Substitutions in a minibinder against a Chthoniobacter anti-sigma factor

The target was a putative anti-sigma regulatory factor, a serine/threonine protein kinase from Chthoniobacter.

Target sequence: MHEGSITVRLPADLREIERLNRLIRQFGELHEVPSRALYAVNLALDEVVTNIVRHGFEDPKDQEVIAQVIAKPTEVITEVSDSGRAFDPLAIPPPNLDAPLAERTLGGLGIHLVRSLMDGVDYRRADGKNVLTMRKRIR

Starting binder sequence: RTLREYEIFFAFIAPAIEYVQALLRAGRPVNARTKREFREETRAAFPSISDEEYDYHLDNLLAVLSQ

Predicted complex (target, then binder):
Amino acid sequence: MHEGSITVRLPADLREIERLNRLIRQFGELHEVPSRALYAVNLALDEVVTNIVRHGFEDPKDQEVIAQVIAKPTEVITEVSDSGRAFDPLAIPPPNLDAPLAERTLGGLGIHLVRSLMDGVDYRRADGKNVLTMRKRIR
Amino acid sequence: RTLREYEIFFAFIAPAIEYVQALLRAGRPVNARTKREFREETRAAFPSISDEEYDYHLDNLLAVLSQ
Repeated sequence: MHEGSITVRLPADLREIERLNRLIRQFGELHEVPSRALYAVNLALDEVVTNIVRHGFEDPKDQEVIAQVIAKPTEVITEVSDSGRAFDPLAIPPPNLDAPLAERTLGGLGIHLVRSLMDGVDYRRADGKNVLTMRKRIR
Repeated sequence: RTLREYEIFFAFIAPAIEYVQALLRAGRPVNARTKREFREETRAAFPSISDEEYDYHLDNLLAVLSQ
């Protein structure tokens, strides 16, 4: 497997997520990333970008999100950054998993789904940016 | 994310992942039988999602979470 990376800059606009998903799928296919890992990466990207767009900006004009996906022989690393307010999504309390399915709220589920899909998730605030790093093993 | 994609994600995908996680915490297998049972209990709740799209997401979620 050849290593590679793709960087996608997108406006803070939910309509851009479809383009992001398409580019990441094409990248992953080119680098022979297993389809299950690409599914997990794109689903995690959907949640992370949606969270940033909906909640990350006090003034959303001209804001952008930067997604980088790195394909390595044994893992895929996905890094998402934004210049919004400092916000650690990993600090959101886990949902009540013991509640019946019909009674569960959907609020706050996005990042906990990311944690379920990924083998590692880390947050940092650096140089005025939120940076979320996600790792998915492929071997 | 369009309204339909958002509906699929929060109405179906999130609960499906949580269901699988609950099985794993309980030490129960995630296999064809548990997939069938989950589908039988929940499919009718999502009539706007085609069978093809529903099963695509369910199969991929099971594959990802069973590792």

All structures and effects on binding were computed rather than measured, and may be mistaken.

Glu18Leu, in the binder's first helix, gave a far better predicted binder than the starting design. The glutamate had rested against target Leu97 and formed a salt bridge with target Arg104. Leucine gave up the bridge but kept the Leu97 contact, and binder Tyr6 gained a contact with target Ile17. A nonpolar side chain plausibly suited this leucine-rich target loop, although the contacts did not explain so large a gain. This variant became the running best.

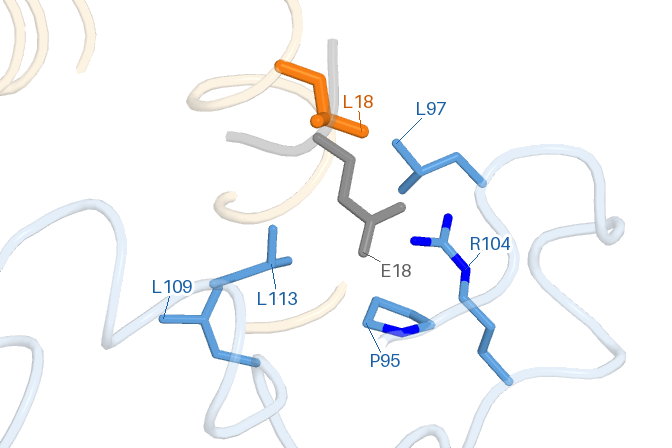
Binder Glu18Leu is shown near target Leu97, Arg104 and Leu109, with the old side chain in gray, the new one in orange and target residues in blue. The close-ups each come from a single predicted structure, whose polar contacts are dashed; the text counts only contacts that most of the models share.

Tyr6Asn + Glu7Tyr + Asn60Val was predicted to be very damaging and was not kept. In the first helix, binder Tyr6 had lain against target Leu14, Ile17 and Asp46, and binder Glu7 against target Leu106. In the third, binder Asn60 had met target Tyr39. The variant could not be placed reliably on the target, so its contacts were unknown. Replacing a large ring with a short polar group at position 6 was one possible cause.

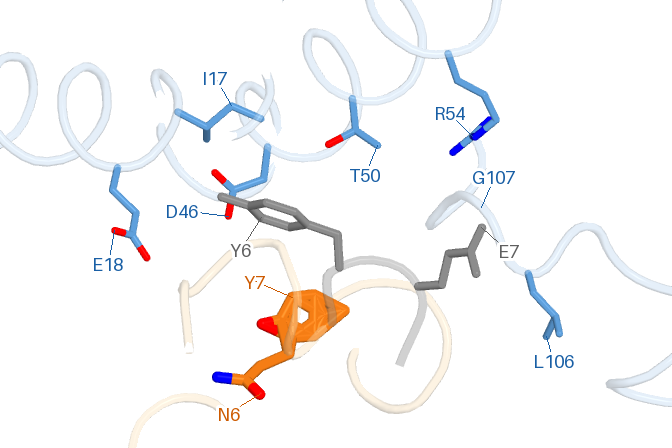
Binder Tyr6Asn and Glu7Tyr are overlaid on the earlier design's pose, near target Ile17, Asp46, Arg54 and Leu106.

Phe9Trp + His57Asn + Asn60Leu produced a much poorer predicted binder than the running best. Binder position 9, in the first helix, still touched target Leu43. In the third helix, binder Leu60 still met target Tyr39, while binder Asn57 kept a hydrogen bond to that tyrosine but lost the packing that histidine had supplied. Either this loss or the extra bulk of tryptophan may have mattered, but the effects could not be separated.

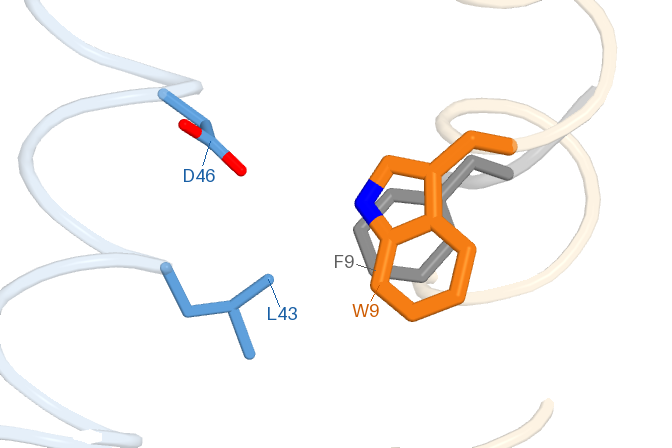
Binder Phe9Trp is shown with target Leu43 and Asp46.

Leu3Val was predicted to be harmless but brought no gain, so the running best stood. Near the start of the binder's first helix, both side chains contacted target Leu14, suggesting that the shorter aliphatic group was enough for this nonpolar contact.

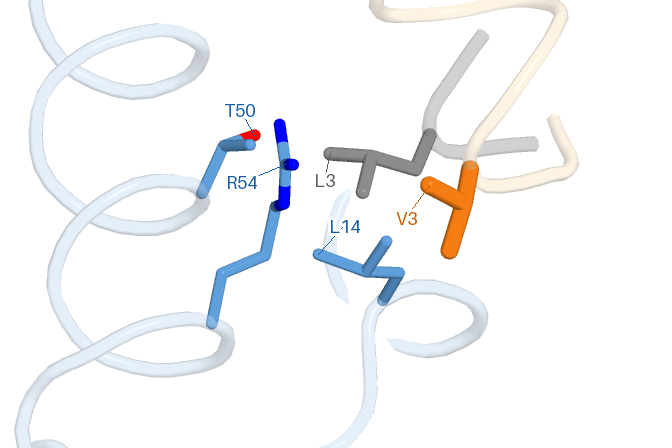
Binder Leu3Val is shown with target Leu14, Thr50 and Arg54.

With Tyr56Glu + Asn60Lys + Leu61Ala, the design was expected to be a far weaker binder than the running best. All three original residues lay in the binder's third helix and gathered around target Tyr39. No dependable binding geometry emerged for the variant. Introducing charges while trimming leucine to a methyl group probably dismantled the cradle for that aromatic ring, though no single substitution could be blamed.

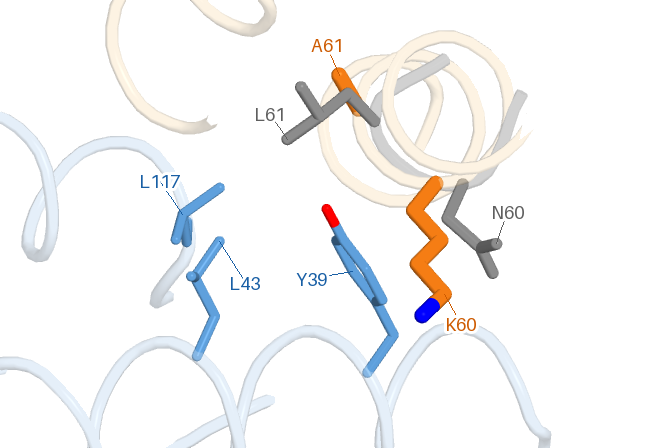
Binder Leu61Ala and Asn60Lys are superimposed on the earlier design's pose, beside target Tyr39, Leu43 and Leu117.

Tyr6Arg + Ala63Glu + Gln67Asp was computed to be unfavorable and was set aside. Binder Arg6 retained the contact with target Ile17, hydrogen-bonded to the backbone of target Leu14, and formed salt bridges with target Glu18 and Asp46. Near the binder's C-terminus, Glu63 touched target Arg36 as alanine had, and Asp67 turned a simple contact with that arginine into a salt bridge. The added charge pairs thus brought no net benefit, perhaps because surface salt bridges often do little more than repay the cost of removing water from the charges.

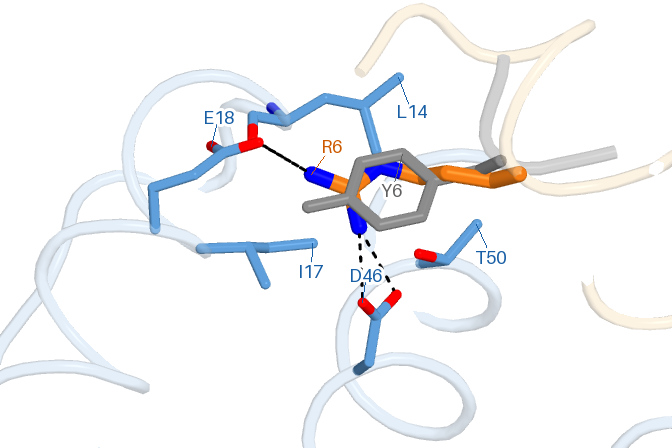
Binder Tyr6Arg is shown among target Leu14, Ile17, Glu18 and Asp46.

Arg1His + Tyr56Phe + Leu65Met was predicted to be very harmful, leaving the running best in place. At the binder's N-terminus, histidine kept the backbone hydrogen bond to target Glu18 and added further hydrogen bonding and packing there. In the third helix, binder Phe56 stayed against target Tyr39, and binder Met65 reached target Leu117, whereas leucine had only grazed target Ser116. These contacts did not account for the decline.

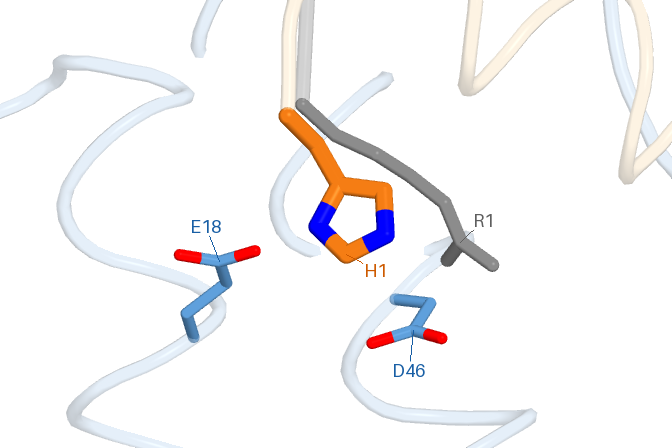
Binder Arg1His is shown with target Glu18 and Asp46.

Gln67Met was predicted to be tolerated, with essentially no change, and was not carried forward. At the binder's C-terminus, methionine preserved the contact with target Arg36 and also reached target Ile138, while binder Ala14 picked up target Leu113. Extra nonpolar contact at a chain end, which is often mobile, apparently counted for little.

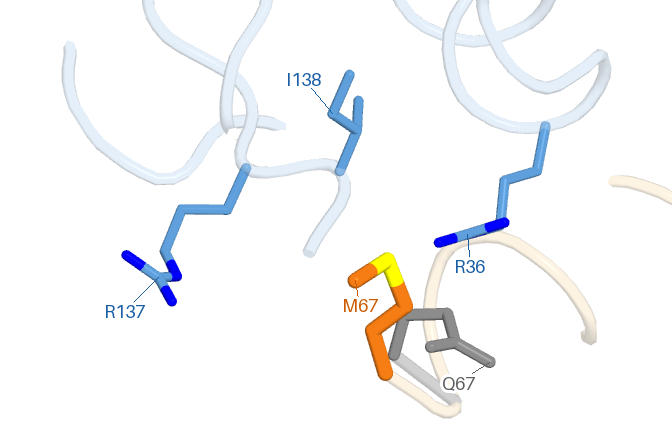
Binder Gln67Met is shown beside target Arg36, Arg137 and Ile138.

Tyr6Lys + Phe10Gln + Ala14Met, all in the first helix, made a far poorer predicted binder and was dropped. Binder Lys6 merely brushed target Leu14, giving up the tyrosine's contacts with target Ile17 and Asp46. Binder Phe10 had covered target Asp46, Glu47 and Thr50, but glutamine found no lasting partner. Binder Met14 added target Leu113 to the existing Leu109 contact, while binder Val64 lost target Leu117. The polar replacements at positions 6 and 10 seemed the likeliest cause, since both shed packing.

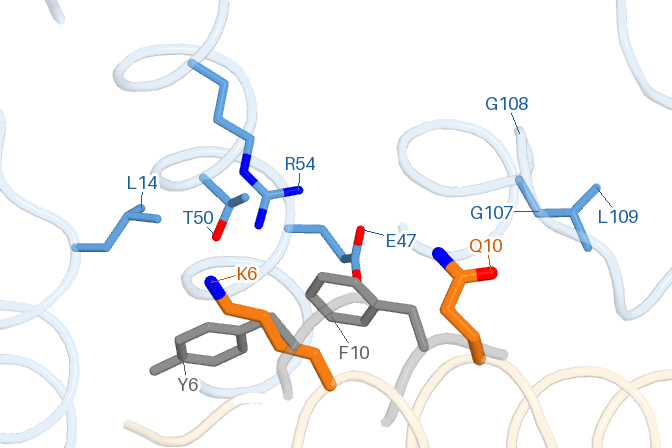
Binder Phe10Gln and Tyr6Lys are shown with target Leu14, Glu47, Thr50 and Leu109.

Arg4His was computed to be neutral, and the running best was retained. Neither side chain at this position in the binder's first helix engaged the target consistently, which probably explained the indifference.

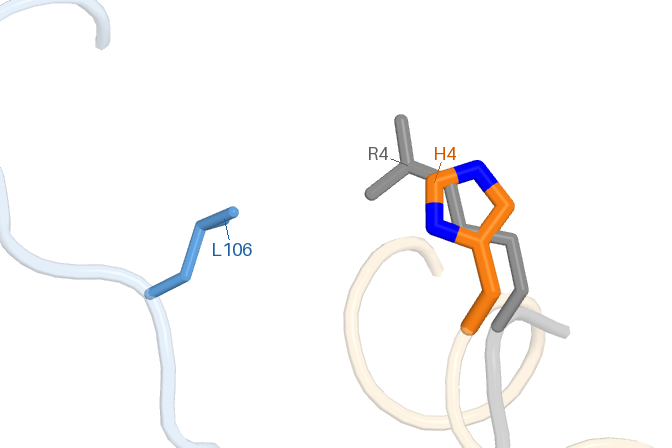
Binder Arg4His is shown with target Leu106.

The variant Arg1Met + Glu7Leu + Ala63Arg was expected to be a much weaker binder than the running best. Beforehand, binder Arg1 had made a backbone hydrogen bond to target Glu18, binder Glu7 had touched target Leu106, and binder Ala63 had sat against target Arg36. Afterwards, the binder's placement was too uncertain for contacts to be assigned. Repulsion between the new arginine and target Arg36 was conceivable, but it was not tested alone.

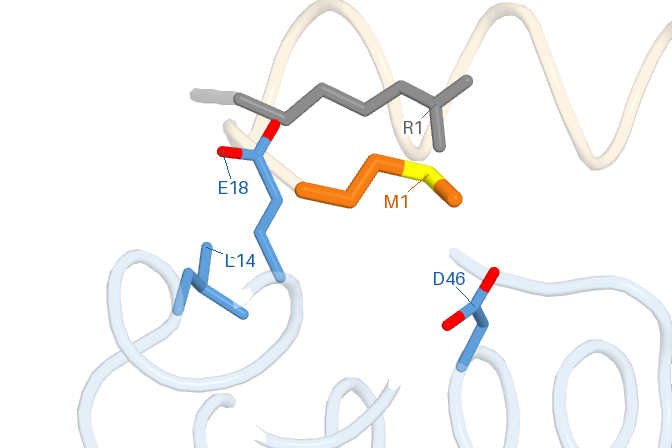
Binder Arg1Met is overlaid on the earlier design's pose, near target Leu14, Glu18 and Asp46.

His57Trp was predicted to be severely damaging, so histidine stayed. From the binder's third helix, it had both hydrogen-bonded to target Tyr39 and pressed against it. With tryptophan, no trustworthy bound arrangement was found. Because this substitution came alone, it marked position 57 as sensitive, probably because the larger indole could not reproduce the fit and hydrogen-bond geometry of the imidazole.

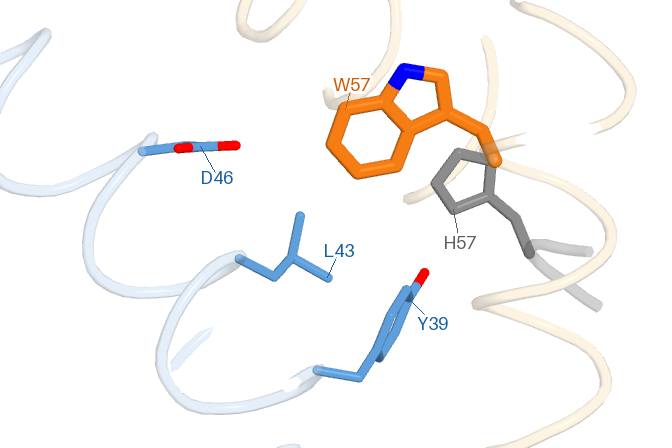
Binder His57Trp is superimposed on the earlier design's pose, with target Tyr39, Leu43 and Asp46.

Phe10Leu + Pro15Ala + Leu65Phe yielded a better predicted binder, and these substitutions joined Glu18Leu in the running best. Binder Leu10 covered target Asp46, Glu47 and Thr50 as phenylalanine had, and binder Phe65 made fuller contact with target Ser116. Elsewhere, binder Leu18 gained target Leu101 and binder Val64 lost target Leu117. Binder position 15 had no persistent target contact before or after, but alanine may have steadied the first helix by restoring the backbone hydrogen-bond donor that proline lacks. The gain could be credited only to the combination.

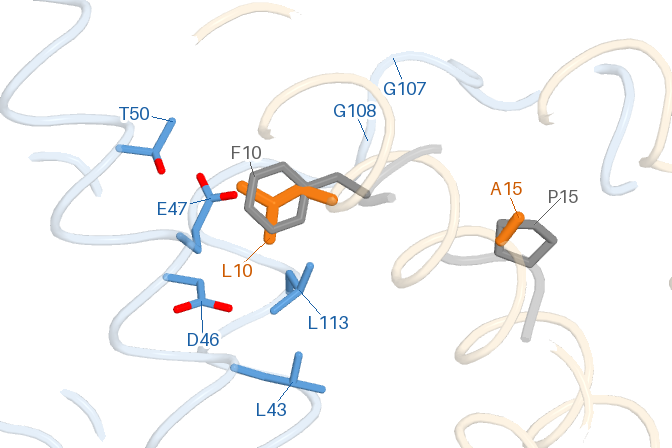
Binder Phe10Leu and Pro15Ala are shown with target Asp46, Glu47, Thr50 and Gly108.

Tyr6Met + Ala14Leu + Leu18Thr was predicted to be tolerated, about level with the new running best, and was not adopted. Along the first helix, binder Met6 kept target Ile17 and exchanged target Leu14 for Thr50. The leucine at binder position 14 met target Leu113 instead of Gly108 and Leu109, and binder Leu10 also reached Leu113. Binder Thr18 only skimmed target Leu97, whereas leucine had contacted target Leu101, Arg104 and Leu109. Gains and losses in packing may have cancelled out.

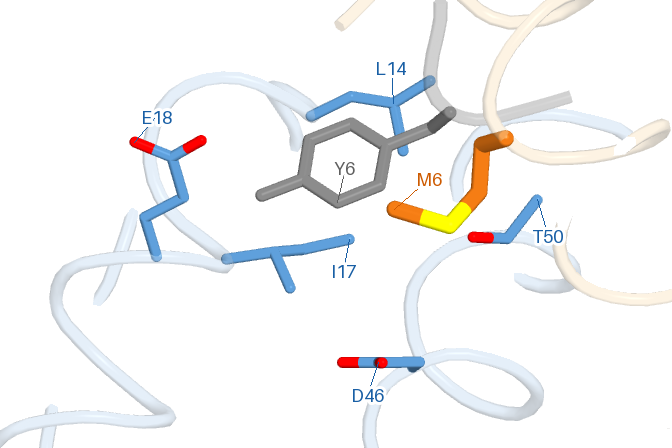
Binder Tyr6Met is shown among target Leu14, Ile17, Asp46 and Thr50.

Phe65Leu, a reversion in the third helix, was computed to be neither favorable nor unfavorable, and phenylalanine remained. Both side chains lay against target Ser116. Binder Ile17 gained target Leu113, binder Leu18 touched target His112, and binder Gln21 hydrogen-bonded to that histidine, while binder Gln67 lost target Arg36. The ring at position 65 therefore seemed dispensable, pointing to Phe10Leu, Pro15Ala or both as the source of the earlier gain.

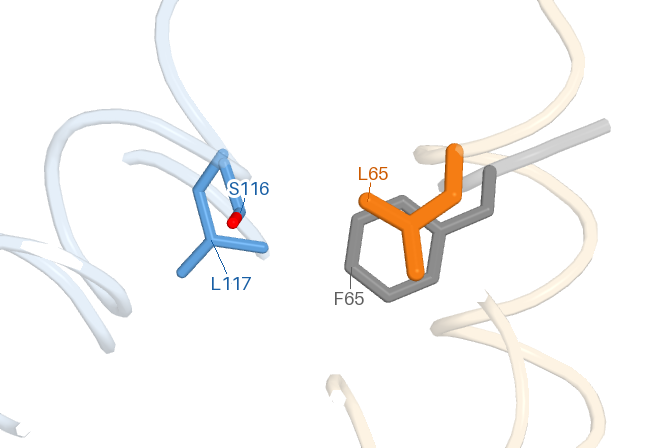
Binder Phe65Leu is shown beside target Ser116 and Leu117.

Arg25Glu + Leu61Val + Phe65Asp was computed to be highly unfavorable and was discarded. Binder position 25, in the first helix, had no stable target partner with either charge. In the third helix, binder Val61 still met target Tyr39, but binder Asp65 scarcely reached target Ser116, and binder Val64 lost target Arg36 and Ala40. A shorter side chain at 61 and a carboxylate at 65 may together have loosened this end of the helix from the target.

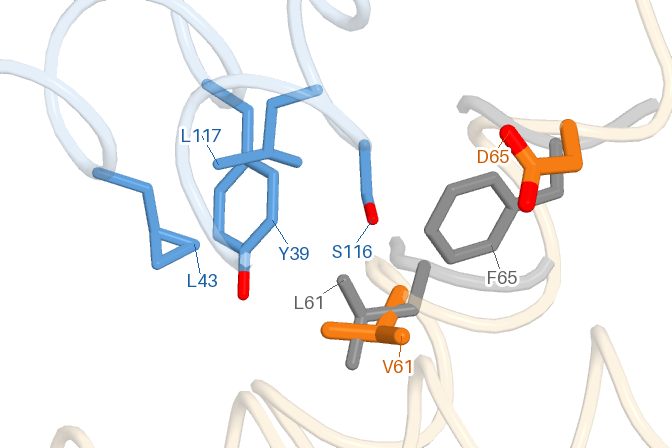
Binder Leu61Val and Phe65Asp are shown with target Tyr39, Leu43, Ser116 and Leu117.

Leu18Glu + Arg36Lys + Glu37Ala was predicted to be harmless but no improvement, so the running best stood. Binder positions 36 and 37, in the second helix, made no sustained contact with the target in either form. Binder Glu18 traded the leucine's packing against target Leu101, Arg104 and Leu109 for a salt bridge with Arg104, and binder Leu10 gained target Leu113. Undoing the large early gain thus cost little here, suggesting that the value of binder Leu18 depended on the surrounding sequence.

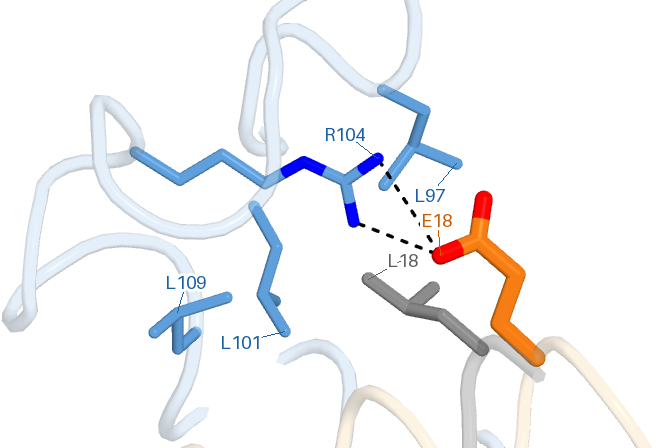
Binder Leu18Glu is shown with target Leu97, Leu101, Arg104 and Leu109.

The best design overall carried Phe10Leu + Pro15Ala + Glu18Leu + Leu65Phe. It was a far better predicted binder than the starting design, and its interface was modelled with confidence.

Final binder sequence: RTLREYEIFLAFIAAAILYVQALLRAGRPVNARTKREFREETRAAFPSISDEEYDYHLDNLLAVFSQ

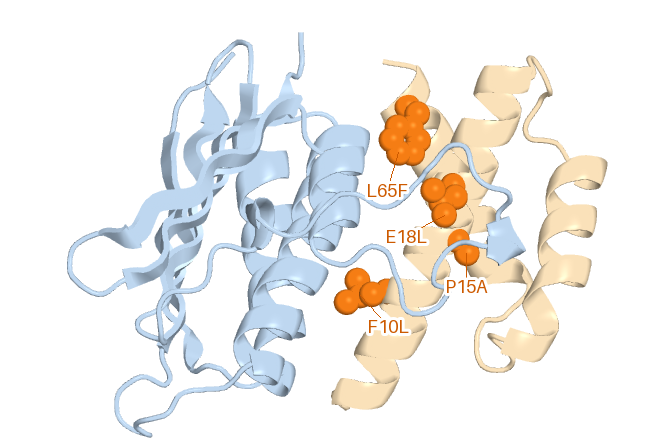
The whole final complex is shown with the target in pale blue, the binder in pale orange and the side chains that differ from the start as orange spheres.

Overall, the predictions favored a largely nonpolar face built from the binder's first and third helices. In the first, they favored an aliphatic residue at position 3 for target Leu14, tyrosine or possibly methionine at 6 for target Ile17, and a hydrophobic residue such as leucine at 10 over target Asp46, Glu47 and Thr50, accompanied by alanine in place of proline at 15. Binder Phe9, Ile13, Ala14 and Ile17 covered a patch that included target Leu43, Leu109, Leu113 and Leu117, and binder Glu7 paired with target Arg54. Leucine at binder position 18 was advantageous in the starting sequence but not essential later.

In the third helix, the predictions favored keeping binder Tyr56, His57, Asn60 and Leu61 around target Tyr39, binder Val64 against target Arg36 and Ala40, and leucine or phenylalanine at 65 beside target Ser116. They argued directly against tryptophan at binder position 57. On the weaker evidence of combined substitutions, they also disfavored charged or small polar residues at 6, glutamine at 10, shorter side chains at 61 and new charges on the third helix's contact face. Additional salt bridges or hydrogen bonds did not by themselves signal a better predicted binder.